Iron-sulfur proteins of this kind carry electrons through a metal cluster, but the surface considered here posed an ordinary recognition problem with awkwardly mixed chemistry. Acidic side chains lay close to a tryptophan, polar threonines and glutamines, and loops rich in glycine and proline. A binder had to satisfy charge in one place and cover nearly featureless backbone in another. The target was a 2Fe-2S iron-sulfur cluster-binding protein from an unclassified *Microbulbifer*, and the binder was an antibody Fv. All structures, and the direction of every binding change, were computed; no measurement confirmed them.

Target sequence: MEIQVKTREGESQSIEVESGSNLMQVLSEDFDVAGTCGGSASCGTCHIYLNATWTQILGEQTEDESYMLEALADMVEVRPGSRLACQITLCEEHCGLQLELAPEV

Starting binder, heavy-chain and light-chain variable domains: VH: QVQLQQSGAELVRPGTSVKVSCKASGYTDDKYFMQWIKQRPGQGLEWIGVIYFFSGKTDYNANFKGKATLTADKSSSIVYMQLSSLTSDDSAVYFCARNKDHAEPYIHYWGQGTTLTVSS VL: DVVMTQTPLSLPVSLGDQASISCSSSQSESEYGMFSDYHWYLQKPGQSPKLLIYKDSNRASGVPDRFSGSGSGTYFTLKISRVEAEDLGVYFCSQDDSLPYTFGGGTKLEIK

Predicted structure:
């Protein structure tokens, strides 16, 4: 399945990913996503932005994710479409996912 | 070639409810969302809301919260819109409409429209 | 809500004329970022709307190349290079970058 990633430099790239993959891990292979906390939603290095459509499709933030995103708001822009990629497991309904990497903190 | 078939015209009394159906036929995957649009006679288009068919999630225009309820029956491939507490302001043609690409909300397929007349 | 304003409301033409319809939005950004998804639909008398142009300038399948869309920021234009009888009807612009999704008030293209 394919997803579209807009880099911090503004370039859009399509990448092929497997269903069941962790989005942070996928992004760390091809993009500058550190994943410092190992997927525990405790650091925010995997912060991404979604548009209105994909925010609805991917569903609600986890409780830990919401807490971390509130803490990040002092350092970077947090939007209604903000997610932590480590909290997203890709599946077939996510084919064509469009995301933008948020600024580094 | 997706086609959207809506249920027939309705003539109803104020204060009642009505349920309009929309059935997709032709090749379709279940990773789409169905939008509903209201058009009063001689007027423009007003977005009511959307249901994501696979997940059943919904989003509504604030003007239609409490008025419209969107549901899906996956076994029959039918999406429903229920309108409650009907008044003459609800008299309009109602369209179901869906995307072609599940990633993008722009409408590619439109139903034929269902005329609702609320009359005392 | 994002307000989509179309001009003109009525556009009388002779067949073969060039036609131009404008749409402007009340804002250029939403809480999700910059707007980039403006669309155009045609509704012929007694019919449902049909997609003409998606994402500003992309023609839908089967739409003749006499239709073109362009614009940036808050101002967008649909052009028809040579109007044919099948082009008559009401044109609507729309946005889907911000909820609720909204439509312009419509432009009726008709024979003068």
């Amino acid at each position: 399945m394919e997803i579209q990633v807009k880099t911090r430099e503004g370039e859009s790239q399509s990448i092929e990913v497997e269903s069941g993959s962790n989005l942070m891990q996928v992004l760390s292979e091809d993009f500058d996503v550190a994943g410092t906390c190992g997927g525990s939603a405790s650091c925010g290095t995997c912060h991404i932005y979604l548009n209105a459509t994909w925010t609805q499709i991917l569903g609600e933030q986890t409780e830990d994710e919401s807490y971390m995103l509130e803490a990040l708001a002092d350092m970077v822009e947090v939007r209604p479409g903000s997610r932590l990629a480590c909290q997203i497991t890709l599946c077939e309904e996510h084919c064509g996912l469009q995301l933008e990497l948020a600024p580094e903190v | 070639q997706v086609q959207l078939q809506q249920s027939g015209a309705e003539l109803v009394r104020p204060g009642t409810s009505v349920k309009v159906s929309c059935k997709a036929s032709g090749y379709t995957d279940d990773k789409y969302f169905m939008q509903w649009i209201k058009q009063r006679p001689g007027q423009g288009l007003e977005w009511i809301g959307v249901i994501y068919f696979f997940s059943g999630k919904t989003d509504y225009n604030a003007n239609f919260k409490g008025k419209a309820t969107l549901t899906a029956d996956k076994s029959s491939s039918i999406v429903y819109m229920q309108l409650s507490s009907l008044t003459s302001d609800d008299s309009a043609v109602y369209f179901c409409a869906r995307n072609k690409d599940h990633a993008e909300p722009y409408i590619h397929y439109w139903g034929q429209g269902t005329t609702l007349t609320v009359s005392s | 809500d994002v307000v989509m304003t179309q001009t003109p409301l009525s556009l009388p033409v002779s067949l073969g004329d060039q036609a131009s319809i404008s749409c402007s939005s009340s804002q250029s950004e939403s809480e999700y970022g910059m707007f980039s998804d403006y669309h155009w639909y045609l509704q012929k008398p007694g019919q449902s709307p049909k997609l003409l142009i998606y994402k500003d300038s992309n023609r839908a399948s089967g739409v003749p190349d006499r239709f073109s869309g362009s614009g940036s920021g808050t101002y967008f234009t649909l052009k028809i290079s040579r109007v044919e009888a099948e082009d008559l009807g009401v044109y609507f612009c729309s946005q889907d970058d911000s909820l609720p999704y909204t439509f312009g008030g419509g432009t009726k293209l008709e024979i003068k």

Residues are counted sequentially along each chain, not by an antibody numbering scheme. In the starting model, heavy-chain K31 formed a salt bridge with target E92, while heavy-chain F33, Y52 and F54 covered T53, Q56, I57 and E93. Light-chain Y32 spread over N51, A52, T55, P80 and G81. This design was the first reference.

## Step 1: light-chain E31→P, M34→L, P100→R

Light-chain E31 lay against target P80; M34 and P100 had no steady target contact. With all three mutations, predicted affinity rose, and the triple mutant became the reference. P31 kept the contact with P80, L34 still touched nothing steadily, and R100 reached A52. The pose shifted, costing heavy-chain E104 its hydrogen bond to Q98. The longer R100 side chain may have helped by adding contact, but the three mutations were not separated.

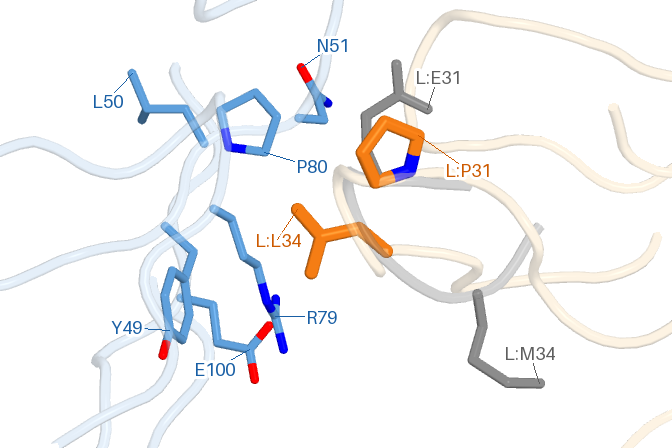
Light-chain E31→P and M34→L, with old side chains in gray, new ones in orange and target residues Y49, L50, N51, R79, P80 and E100 in blue. These views use one predicted model apiece and draw its polar contacts as dashes; the text counts only contacts that most of the models share.

## Step 2: heavy-chain F54→Y, light-chain S98→G

In the reference, heavy-chain F54 rested against target E92 and E93, and light-chain S98 hydrogen-bonded to N51. Predicted affinity held essentially level, so the reference was unchanged. Y54 kept only the E93 contact, and G98 made just a slight approach to T53. The model apparently tolerated these losses within a shifted pose.

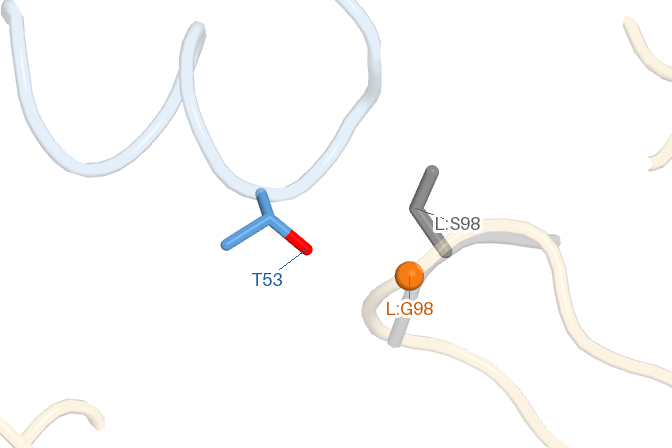
Light-chain S98→G near target T53, with the old binder laid onto the new pose.

## Step 3: heavy-chain F54→D, light-chain D97→E

Heavy-chain F54 again began against E92 and E93, while light-chain D97 only grazed A52. Predicted affinity fell sharply, and the reference stayed in place. The variant's pose was too uncertain for new contacts to be read. A likely contributor was charge: D54 would bring a negative group towards two glutamates.

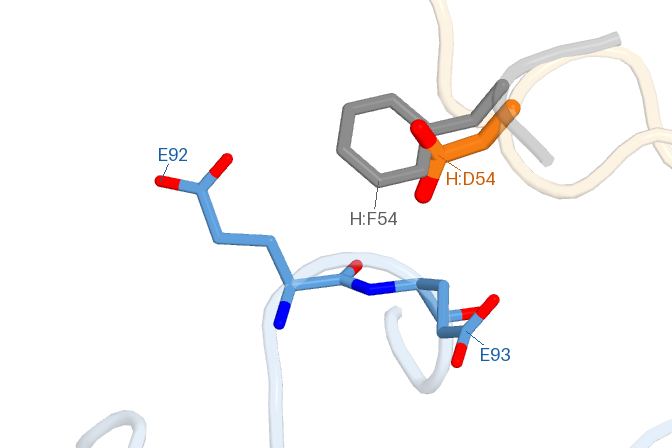
Heavy-chain F54→D near target E92 and E93, with the variant laid onto the earlier pose.

## Step 4: heavy-chain Y52→N, F54→Y, light-chain L99→G

The side chain of heavy-chain Y52 hydrogen-bonded to the backbone of target E93 and C95, F54 covered E92 and E93, and light-chain L99 sat against T53. A sharp fall in predicted affinity followed, and the reference was kept. No reliable arrangement emerged for the variant. Two of the replacements were smaller than the originals, so lost contact surface is a plausible cause, though no single mutation can be blamed.

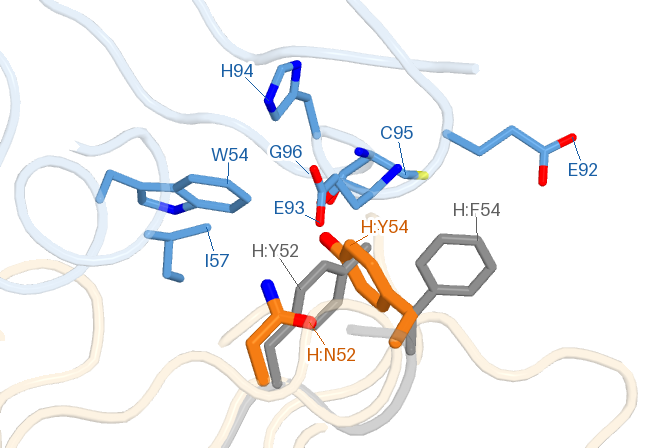
Heavy-chain Y52→N and F54→Y near target W54, I57, E92, E93, H94, C95 and G96, with the variant laid onto the earlier pose.

## Step 5: heavy-chain P105→R, light-chain Y32→R

Heavy-chain P105 made only marginal contact with target Q98. Light-chain Y32 was far more engaged, covering N51, A52, T55, P80 and G81 while its backbone hydrogen-bonded to R79. The pair sent predicted affinity down steeply; the reference did not change. The new contacts could not be modelled with confidence. Losing tyrosine's aromatic surface probably hurt, and R32 would also have put positive charge near R79.

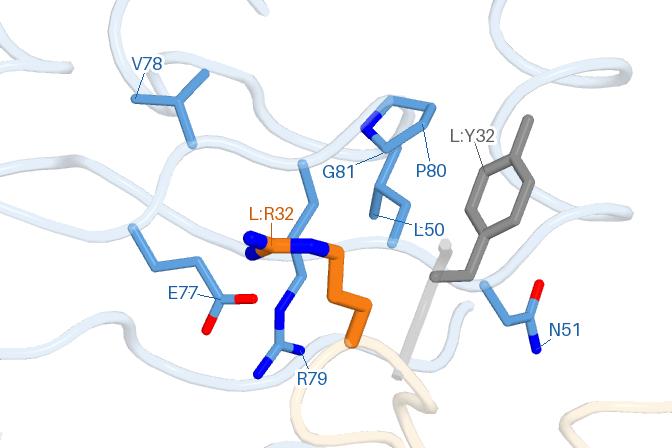
Light-chain Y32→R near target L50, N51, E77, V78, R79, P80 and G81, with the variant laid onto the earlier pose.

## Step 6: heavy-chain P105→K, light-chain Y32→P

The same two positions were changed again, from the same contacts: marginal for heavy-chain P105, extensive for light-chain Y32. Predicted affinity dropped by a large margin, leaving the reference as it was. Once more the binding pose was unresolved. Proline has no aromatic ring with which to replace tyrosine's coverage, a likely part of the loss, but K105 may have contributed.

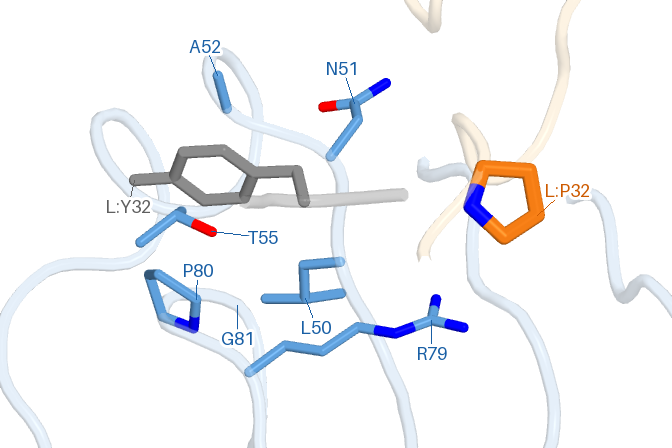
Light-chain Y32→P near target L50, N51, A52, T55, R79, P80 and G81, with the variant laid onto the earlier pose.

## Step 7: heavy-chain H102→N, light-chain S98→G

Heavy-chain H102 had only light contact with target E2, C95 and G96; light-chain S98 hydrogen-bonded to N51. Predicted affinity rose sharply, and both mutations entered the reference. The backbone of N102 now hydrogen-bonded to Q4, and its side chain lay against G96. Heavy-chain K57 gained a salt bridge with E93, and the backbone of light-chain D97 bonded to N51. Because S98→G had accompanied no real change in step 2, N102 may have mattered more, but this pair was not separated.

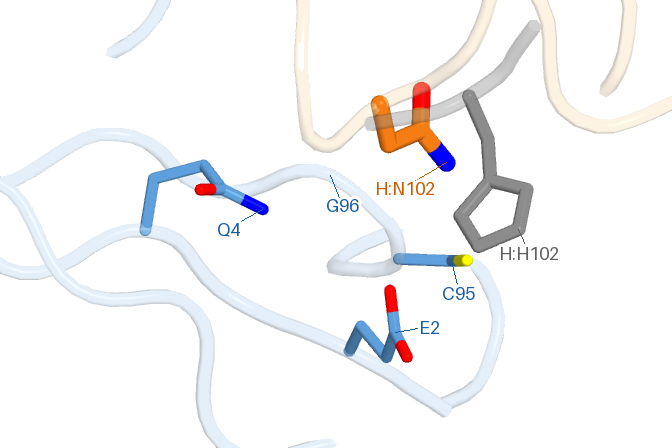
Heavy-chain H102→N near target E2, Q4, C95 and G96.

## Step 8: heavy-chain Y52→N, F54→Y, I107→L

Heavy-chain Y52 lay against target I57 and E93 and hydrogen-bonded to the backbone of E93 and C95. F54 covered E92 and E93, while I107 had no steady contact. Predicted affinity fell, and the reference stood. N52 formed a hydrogen bond with Q56 instead, Y54 kept E93, and heavy-chain K31 lost its salt bridge with E92. The smaller N52 probably could not replace tyrosine's aromatic surface.

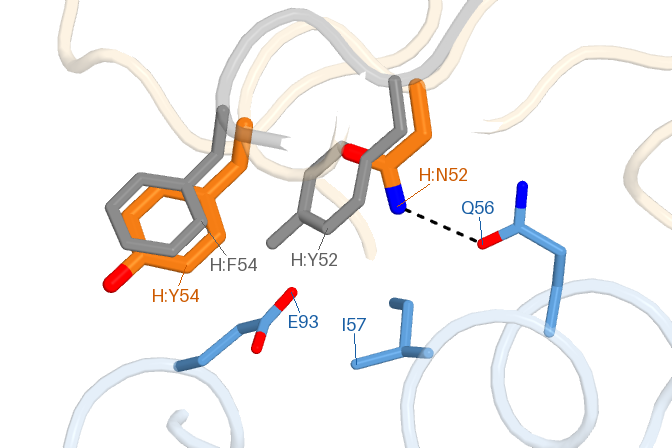
Heavy-chain Y52→N and F54→Y near target Q56, I57 and E93, with the old binder laid onto the new pose.

## Step 9: heavy-chain F54→P, A103→I, light-chain D97→M

Heavy-chain F54 covered target E92 and E93, A103 lightly met Q4 and S14, and the backbone of light-chain D97 hydrogen-bonded to N51. Together the mutations brought a large fall in predicted affinity; the reference was retained. I103 gained contact with G96 and a backbone hydrogen bond to Q98, but M97 lost the bond to N51. Heavy-chain K31 also lost its salt bridge with E92, which may have outweighed the gains.

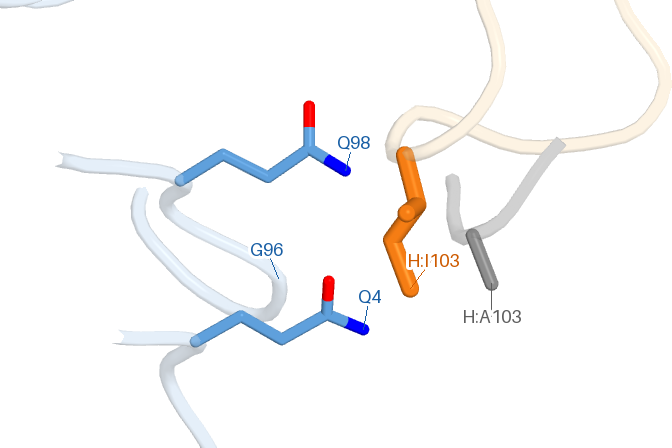
Heavy-chain A103→I near target Q4, G96 and Q98, with the old binder laid onto the new pose.

## Step 10: light-chain Y32→H, G98→T, L99→Y

Light-chain Y32 held its broad contact across target N51, A52, T55, P80 and G81, G98 lightly met N51 and Q98, and L99 sat against T53. Predicted affinity declined steeply, so the reference remained. The model offered no dependable pose. Histidine is aromatic but smaller than tyrosine, so reduced coverage is a reasonable suspicion; the other two mutations leave the cause open.

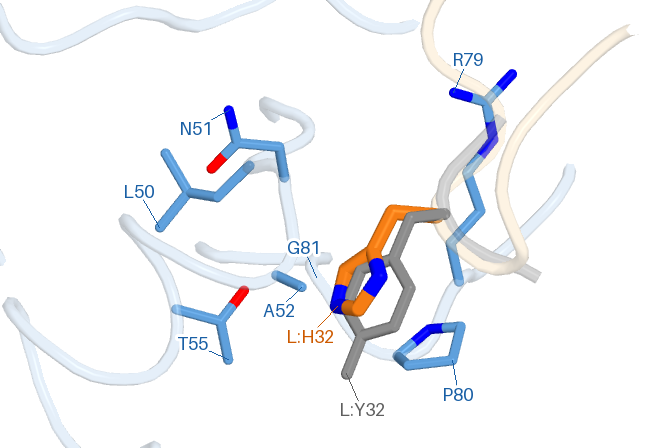
Light-chain Y32→H near target L50, N51, A52, T55, R79, P80 and G81.

## Step 11: heavy-chain F54→Y, light-chain R100→P

Heavy-chain F54 touched target E92 and E93, and light-chain R100 touched A52. Predicted affinity fell sharply, and neither mutation was carried forward. Y54 retained E93, whereas P100 lost the contact with A52. The pose shifted, and heavy-chain F33 moved from W54 and I57 to T53. The shorter P100 may have given up useful reach, although F54→Y was present too.

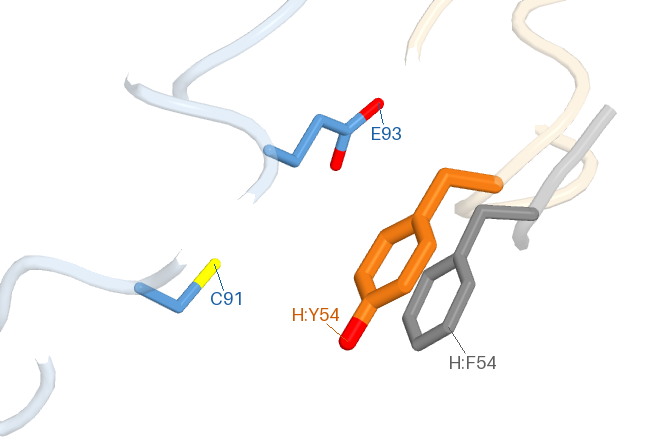
Heavy-chain F54→Y near target C91 and E93, with the old binder laid onto the new pose.

## Step 12: heavy-chain K31→R, N102→D, P105→F

Heavy-chain K31 formed a salt bridge with target E92, N102 bonded through its backbone to Q4 and lay against G96, and P105 met Q98. The outcome was a steep drop in predicted affinity, with no change of reference. R31 kept contact with C95 but lost the salt bridge; F105 still met Q98. D102 ended near E2, where repulsion between like charges probably contributed.

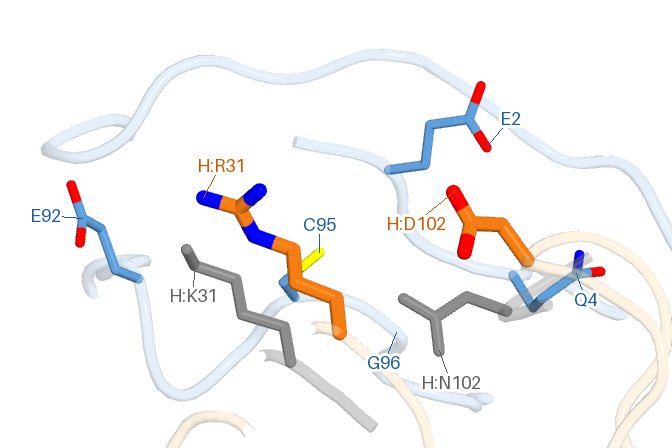
Heavy-chain K31→R and N102→D near target E2, Q4, E92, C95 and G96.

## Step 13: heavy-chain A103→P, light-chain G98→R

Heavy-chain A103 had slight contact with target Q4 and S14, and light-chain G98 with N51 and Q98. Predicted affinity fell by a large margin; the reference held. Yet P103 gained contacts with Q4, G96 and Q98, and R98 gained a backbone hydrogen bond to N51. Heavy-chain K31 lost its salt bridge with E92, a possible cost of accommodating the bulkier residues.

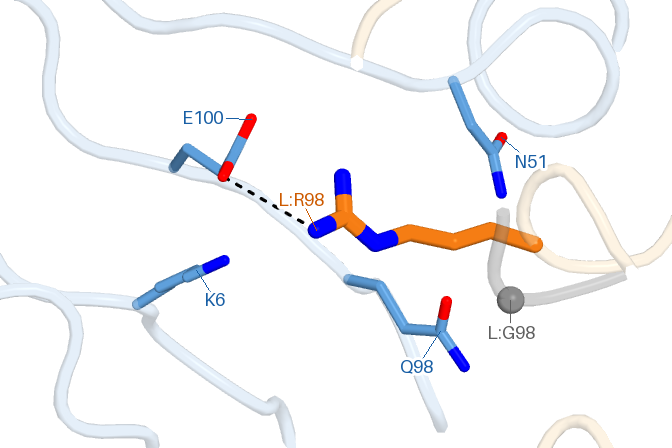
Light-chain G98→R near target K6, N51, Q98 and E100.

## Step 14: heavy-chain H108→A, light-chain Y101→S

Neither heavy-chain H108 nor light-chain Y101 had a steady target contact. Predicted affinity rose, and both mutations joined the reference. A108 and S101 also stayed clear of the target, but light-chain L34 now met L50, N51 and E100. Against that, heavy-chain K57 lost its salt bridge with E93. The contacts do not clearly explain the gain.

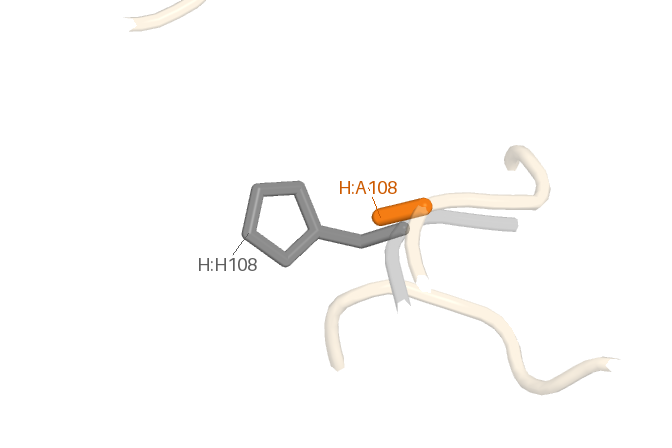
Heavy-chain H108→A, with no target residue close enough to be drawn.

## Step 15: heavy-chain S55→R, light-chain L34→I

Heavy-chain S55 lay against target E93, and light-chain L34 against L50, N51 and E100. Predicted affinity fell, and the reference was kept. R55 formed a salt bridge with E93, as its charge would suggest, but I34 lost all steady contact. The pose also shifted, and heavy-chain Y52 lost its bond to the backbone of C95. The added charge pair apparently did not compensate for these losses.

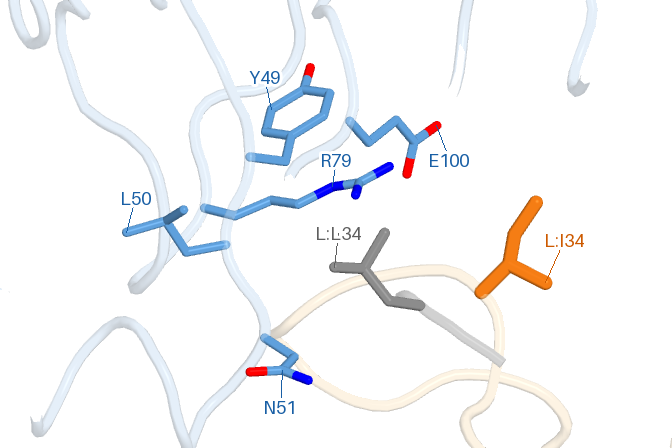
Light-chain L34→I near target Y49, L50, N51, R79 and E100.

## Step 16: heavy-chain F33→I, F54→Y, light-chain R100→S

Heavy-chain F33 covered target W54 and I57, F54 covered E92 and E93, and light-chain R100 met A52. Predicted affinity fell sharply, leaving the step 14 design as the reference. The variant's contacts could not be assigned reliably. I33 lacks phenylalanine's aromatic ring, which may have weakened coverage of W54, but the cause was not isolated.

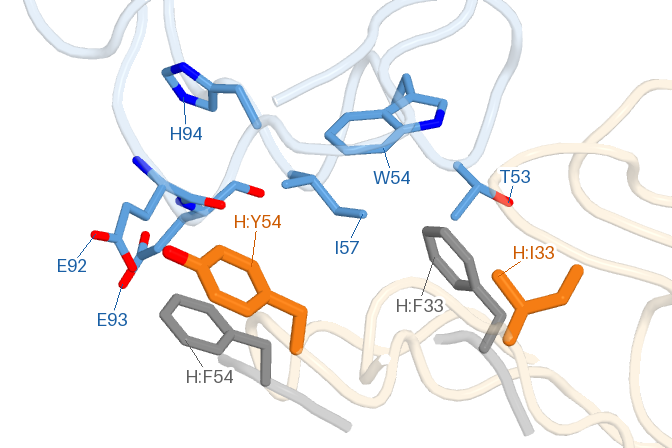
Heavy-chain F33→I and F54→Y near target T53, W54, I57, E92, E93 and H94, with the variant laid onto the earlier pose.

## The resulting design

The overall best was the step 14 design, with predicted affinity far above that of the start. It combined heavy-chain H102→N and H108→A with light-chain E31→P, M34→L, S98→G, P100→R and Y101→S.

Final binder, heavy-chain and light-chain variable domains: VH: QVQLQQSGAELVRPGTSVKVSCKASGYTDDKYFMQWIKQRPGQGLEWIGVIYFFSGKTDYNANFKGKATLTADKSSSIVYMQLSSLTSDDSAVYFCARNKDNAEPYIAYWGQGTTLTVSS VL: DVVMTQTPLSLPVSLGDQASISCSSSQSESPYGLFSDYHWYLQKPGQSPKLLIYKDSNRASGVPDRFSGSGSGTYFTLKISRVEAEDLGVYFCSQDDGLRSTFGGGTKLEIK

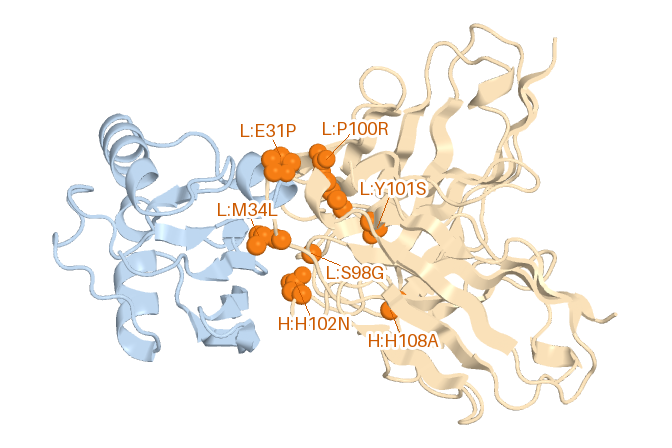
The whole final complex, with the target in pale blue, the binder in pale orange and side chains that differ from the start as orange spheres.

## What this target wants from a binder

At the acidic edge, the predictions favored heavy-chain K31, paired with target E92, and uncharged, aromatic F54 beside E92 and E93. Acidic residues looked risky at heavy-chain positions 54 and 102. Y54 was tolerated once, but its other trials came with additional mutations and lower predicted affinity. Extra positive charge was no guarantee either, as R55 showed.

Heavy-chain F33 and Y52 supplied aromatic surface near W54, I57 and E93, and Y52 could also bond to target backbone. Small N102 suited the neighborhood of G96. Larger residues at heavy-chain position 103 gained contacts without a predicted benefit, though never in isolation.

On the light chain, Y32 was the broad anchor over N51, A52, P80 and G81; arginine, proline and histidine all accompanied sharp predicted losses. The predictions also favored P31 beside P80, L34 against L50 and N51, compact G98, L99 against T53, and R100 reaching A52. Most of these preferences came from combined mutations, so they are best treated as working hypotheses: preserve the aromatic anchors, match the acidic edge with positive charge, and avoid trading established contacts for a single new one.